Scientist: The target is methylated-DNA--protein-cysteine methyltransferase from Gammaproteobacteria.

Target sequence: MTCTHITSPLGDILITASDAGVHHILFTDMAEAERLLALGLASDAHPFLDETCAQLAAYFAGERRDFDLPLAAKGTDFQHKVWAQLRQIPYAVTWGYGDLAHAIQQPTAARAVGMANGKNPLSIVVPCHRVIGKNRQLTGYAGGLERKAWLLAHEARFR

Starting minibinder sequence: PRIRSRRRWTFPVNDNEIFVVVIATIIDGGGDIVDAPIVIHRKGRRVVIVIGIISPRRGIRRYSFDYDDDDGDDIDTIIRKTLLLVLLLLR

The predicted pose of the binder on its target:
């Protein structure tokens, strides 16, 4: 597994990948990113890192709405169900946590869905920022509510 | 420097807490087009403002302000004061 990082309007982003795919896209001040950086990851060139950097740059420029990357996040079967369903939320569209729970056919699991949403290792590419509380309330985001608000406004600007 | 355009979005959290995002496009003194994303978080009297300045030739700079709003400014006044500060930062 090798890594790179890029600058963004929301701070520096750590990206990790292997031949299996992209494992992490995390803001460098997130606890998971700090743990990964403490391991002293290799900084070898990798085409999946290069492609991720290019697609994120295009996303921040408002030029790209969808991502086309090989993903290799680790997680439980339940987490993978949630993350797969998150990828179905269209650009600039928001769902509630209940909508997400319904979409994975577990409509009583909104709290567990929220926890899995917060464990998303692939910021932006798996769009957990597009899930909000009742009455369009901003709730829970591992990268901070400021970043969530920015991402939602960014997508609304370029819709 | 002058403001070329701006848009805002409001994201309520509850009756006492709100996020406002403003994305301003500015022409700086050298003629460069600069984006300035601004996030305003108000909870009661407490106001936190995070300003990004994204320049094609100067990179990204960030400023953060955290204060109590003793004057009771409305959100439009806070936005206006923040945009004036951004113009000063670009001088």

All structures and binding effects here are computed predictions, not measurements.

Binder Phe19 rests against target Leu138, Leu145, Glu146 and Ala149, binder Ile54 touches target Pro9, and binder Arg62 hydrogen-bonds to the target backbone at Ser8 and Pro9. Would F19E+I54K+R62K hurt the binder's grip?

Colleague: Yes, it is predicted to weaken binding, so the starting design stays. The mutant has no reliable placement on the target. Glutamate may be unwelcome beside leucines and another acid, but the substitutions cannot be judged separately.

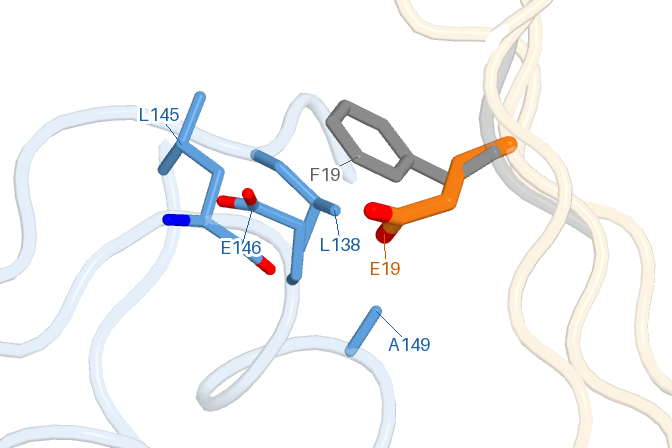
F19E laid onto the earlier pose, with the old side chain gray, the new one orange, and target Leu138, Leu145, Glu146 and Ala149 blue. Each close-up shows one of several predicted models, with close polar atoms joined by dashes; the description keeps to bonds found in a majority of the models.

Scientist: Binder Ile23, on strand 2, lies against target Arg157. Can I order I23Q without worrying about losing binding?

Colleague: Yes, predicted binding improves greatly, making this the best design so far. Gln23 still touches target Arg157, so the contacts alone don't explain the gain. A polar amide may suit that charged neighbor better than a hydrocarbon does.

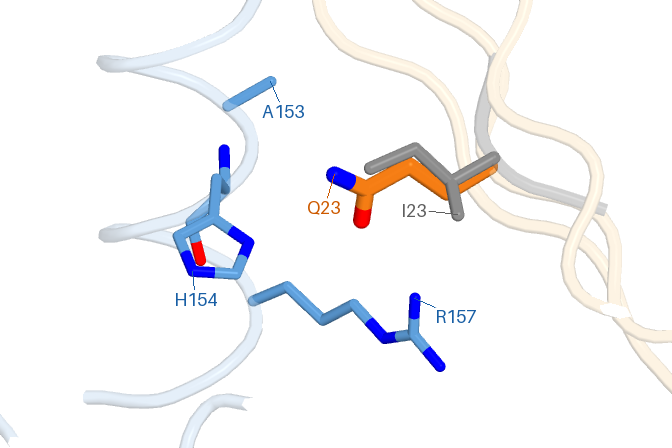
I23Q beside target Ala153, His154 and Arg157.

Scientist: On binder strand 3, Val39 contacts target Glu146 and Trp150. Does V39Y retain less affinity than the best design so far?

Colleague: Yes, it is predicted to retain far less, so valine stays. No dependable complex emerges. Tyrosine is probably too bulky where the strand meets the target helix.

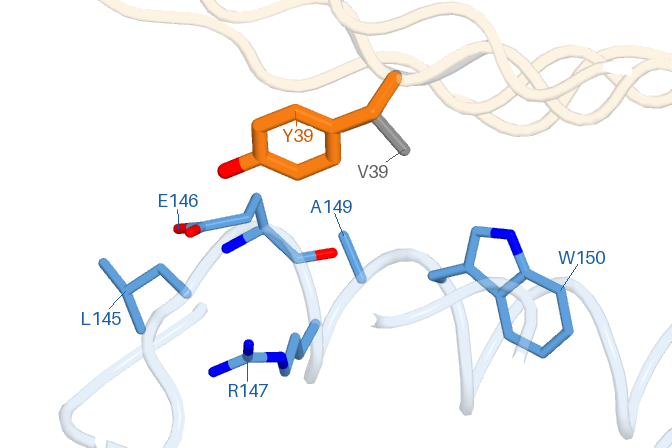
V39Y overlaid on the earlier pose, near target Glu146, Ala149 and Trp150.

Scientist: Would Q23V, replacing the binder glutamine that touches target Arg157, hurt the grip?

Colleague: Yes, modelled binding weakens sharply, and Gln23 is kept. Valine still reaches target Arg157, but binder Ile60 loses contact with target Pro9. Valine is branched and nonpolar like the original isoleucine, which suggests this chemistry fits poorly here.

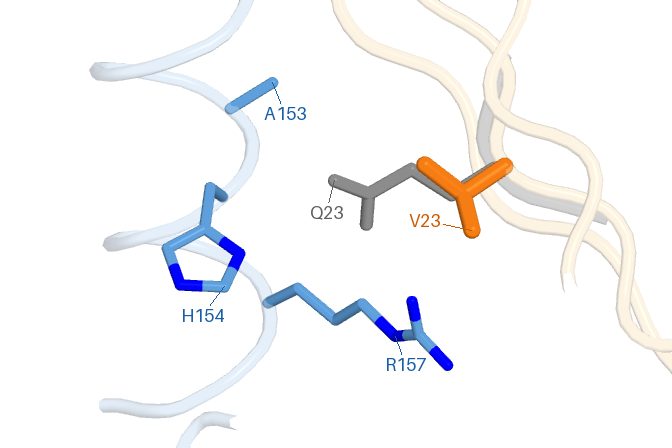
Q23V beside target Ala153, His154 and Arg157.

Scientist: Can I order Q23M, at that same contact with target Arg157, without risking binding?

Colleague: No, binding is expected to drop steeply, so glutamine stays. How this mutant would sit is uncertain. Methionine is unbranched and roughly glutamine's size, so the polar amide seems to matter beyond shape.

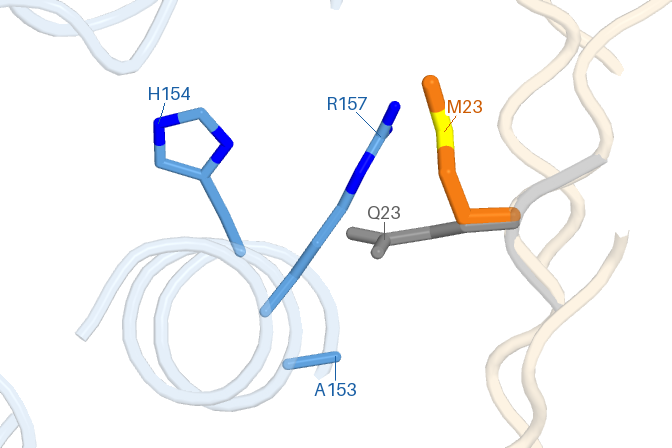
Q23M laid onto the earlier pose, near target Ala153, His154 and Arg157.

Scientist: Binder Phe11 nestles among target Leu138, Ala149, Leu152 and Ala153. Binder Asn14 grazes target Gln137, and binder Val21 meets both those alanines. Does F11Q+N14D+V21E retain less affinity than the best design so far?

Colleague: Yes, far less is predicted, and none of these is kept. No convincing bound arrangement appears. Burying polar groups against a hydrophobic patch is probably costly, though no single substitution can take the blame.

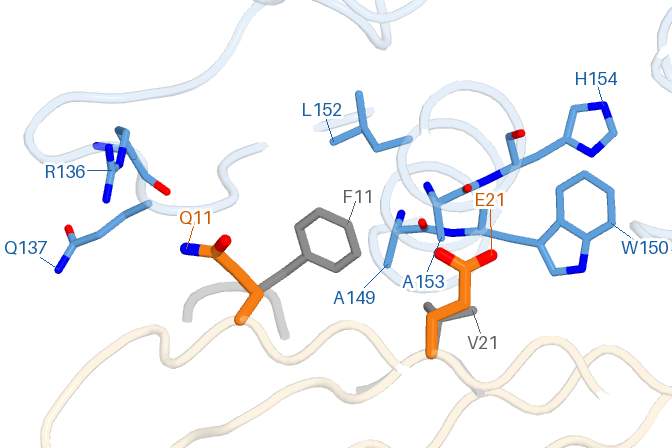
F11Q and V21E overlaid on the earlier pose, near target Ala149, Trp150, Leu152 and Ala153.

Scientist: Binder Arg62 hydrogen-bonds to the backbone of target Pro9 and touches target Leu10, while binder Ser55 and Val86 make no lasting target contact. Would S55T+R62Y+V86I hurt the grip?

Colleague: Yes, predicted binding is much weaker, so all three are dropped. The mutant cannot be placed with confidence. Losing arginine's hydrogen bond to the loop may contribute, but the other substitutions could also disturb the binder's fold.

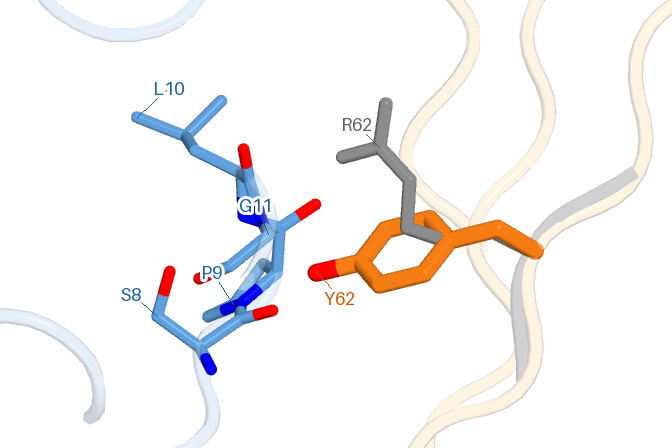
R62Y laid onto the earlier pose, near target Ser8, Pro9, Leu10 and Gly11.

Scientist: Val13, on binder strand 1, leans on target Leu145. Can I order V13K without worrying about binding?

Colleague: No, computed binding falls a long way, and valine remains. The new contacts are uncertain, but a long, charged lysine is probably a poor partner for that leucine.

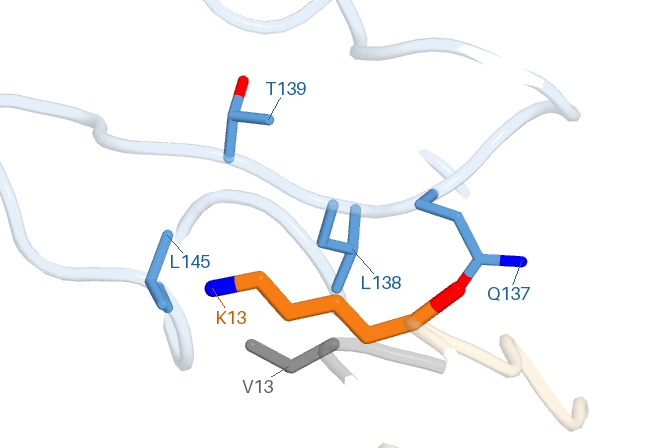
V13K beside target Gln137, Leu138, Thr139 and Leu145.

Scientist: Binder Phe11 spans target Leu138, Ala149, Leu152 and Ala153. Does F11V retain less affinity than the best design so far?

Colleague: Yes, it is predicted to retain much less, so Phe11 stays. There is no trustworthy bound structure. Being hydrophobic seems insufficient here: valine probably cannot cover the surface that the ring does.

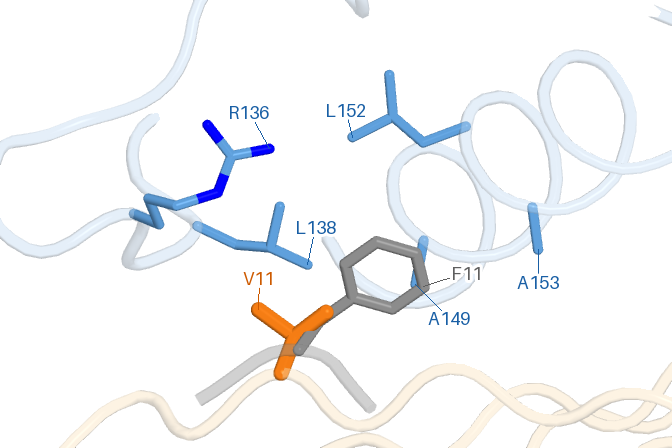
F11V among target Leu138, Ala149, Leu152 and Ala153.

Scientist: On binder strand 2, Phe19 touches target Leu138, Leu145, Glu146 and Ala149. Would F19I hurt the grip?

Colleague: No, it is predicted to improve it, and F19I joins I23Q in the best design so far. Ile19 sits against target Leu145 and Ala149. Binder Pro12 now touches target Gln137, and binder His41 contacts and hydrogen-bonds to target Glu146. The smaller side chain may let neighboring strands settle closer.

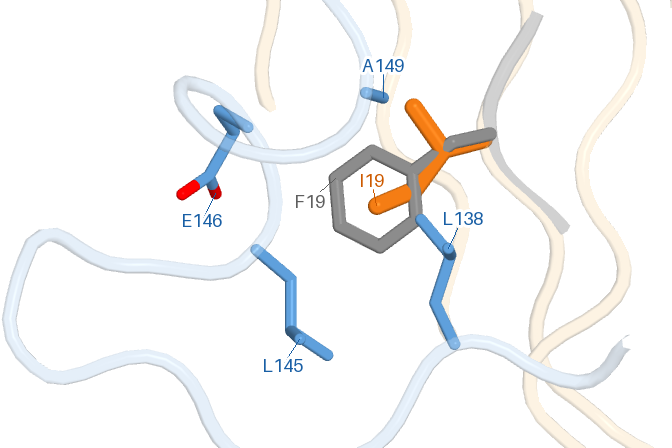
F19I among target Leu138, Leu145, Glu146 and Ala149.

Scientist: Binder Val13 touches target Leu145, and binder His41 hydrogen-bonds to target Glu146. Binder Gln23, still against target Arg157, now also hydrogen-bonds to the backbone of target Ala153. Can I order V13M+Q23F+H41K without losing binding?

Colleague: No, a large drop is predicted, so the mutant is set aside. Met13 touches target Leu138 and Leu145, with a backbone hydrogen bond to target Gln137. Phe23 meets target Trp150, Ala153, His154 and Arg157, and Lys41 forms a salt bridge with target Glu146. However, Gln23's hydrogen bond is gone, and binder Pro12 loses its contact with target Gln137 and its backbone pairing with target Leu138. Those losses may outweigh the added packing.

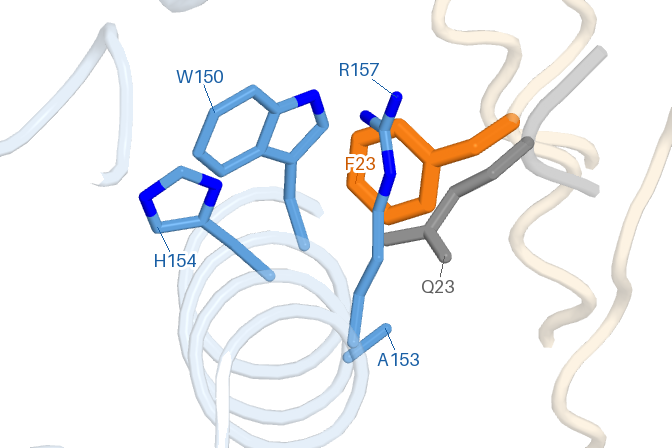
Q23F beside target Trp150, Ala153, His154 and Arg157.

Scientist: Asp35, on binder strand 3, forms a salt bridge with target Arg157. Does D35V retain less affinity than the best design so far?

Colleague: Yes, its predicted affinity is lower, so aspartate stays. Val35 has no consistent target contact, and binder Gln23 loses its hydrogen bond to target Ala153. The salt bridge may also help hold this end of the interface in position.

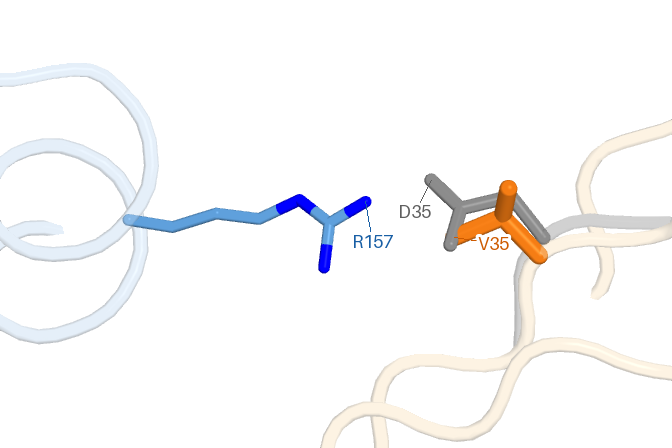
D35V near target Arg157.

Scientist: Binder Val21 faces target Ala149 and Ala153. Would V21W hurt the grip?

Colleague: Yes, modelled binding is far weaker, and valine is kept. No clear docking arrangement emerges. The small alanines probably let the helix approach too closely to leave room for tryptophan.

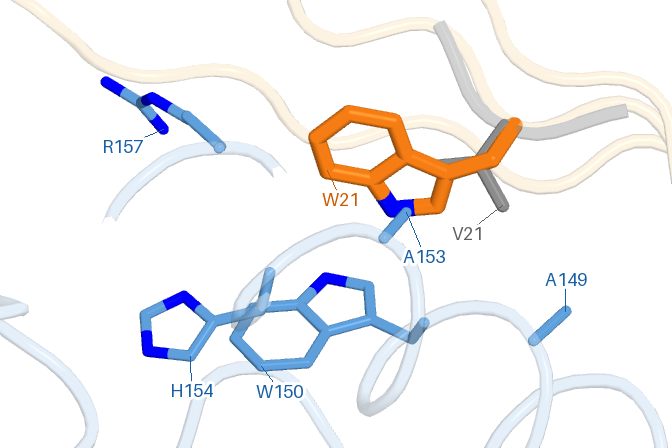
V21W beside target Ala149, Trp150 and Ala153.

Scientist: On binder strand 4, Val48 only brushes target Glu146, and Gly52 makes no persistent contact. Binder Ile60, on strand 5, touches target Ser8 and Pro9. Can I order V48H+G52T+I60Y without worrying about binding?

Colleague: Yes, binding is expected to improve, and all three enter the best design so far. His48 touches and hydrogen-bonds to target Glu146. Thr52 rests on target Pro9 and hydrogen-bonds to its backbone, while Tyr60 covers target Thr7, Ser8 and Pro9. Added polar pairing and wider loop coverage plausibly help, though the individual contributions are unknown.

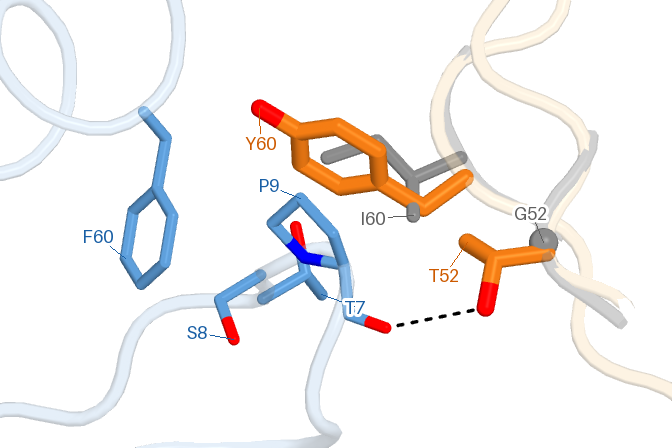
I60Y and G52T beside target Thr7, Ser8, Pro9 and Phe60.

Scientist: Binder Asn14 skims target Gln137, binder Val21 meets target Ala149 and Ala153, and binder Asp35 pairs with target Arg157. Does N14Q+V21W+D35E retain less affinity than the best design so far?

Colleague: Yes, far less by prediction, so nothing carries forward. Its position on the target is unresolved. Crowding by Trp21 is the likeliest cause, since V21W also fares badly alone, and that leaves the other substitutions' effects unclear.

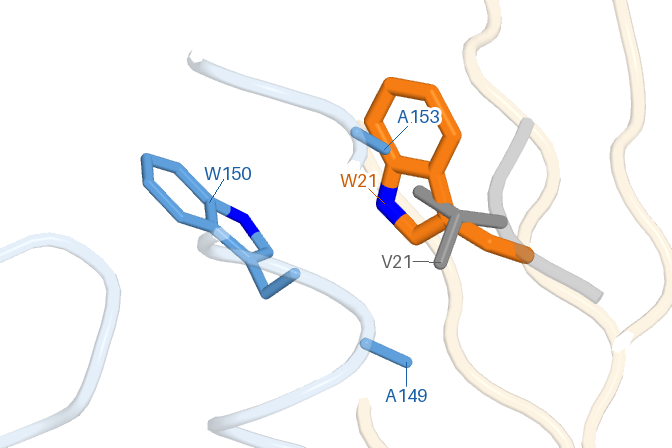
V21W overlaid on the earlier pose, near target Ala149, Trp150 and Ala153.

Scientist: Which design is best overall?

Colleague: The one carrying F19I+I23Q+V48H+G52T+I60Y. It is predicted to bind far better than the start, with a confidently modelled interface.

Its sequence: PRIRSRRRWTFPVNDNEIIVVVQATIIDGGGDIVDAPIVIHRKGRRVHIVITIISPRRGYRRYSFDYDDDDGDDIDTIIRKTLLLVLLLLR

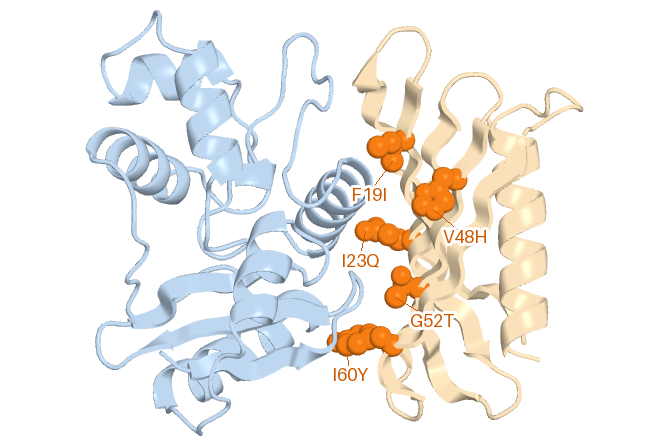
The whole final complex, with the target pale blue, the binder pale orange and side chains that differ from the start as orange spheres.

Scientist: What does this target want from a binder?

Colleague: The predictions favor a sheet with carefully sized hydrophobic side chains against target Leu138 and the helix running from Leu145 to Arg157. On the binder, that means a large ring at Phe11, isoleucine over phenylalanine at 19, and compact Val13, Val21 and Val39. Binder Trp9 and Pro37 add packing and Pro12 pairs with the target backbone, though no mutant tests them.

Around that center, they favor polar partners: binder Gln23 and Asp35 near target Arg157, and binder His41 and His48 at target Glu146. Binder Thr52, Ile54, Tyr60 and Arg62 cover the target stretch from Thr7 to Gly11. Support for these four and the histidines comes only from contacts and combined substitutions.

The predictions argue against bulky aromatics at binder positions 21 and 39, charges in the hydrophobic center, shrinking Phe11, and nonpolar replacements for Gln23 or Asp35.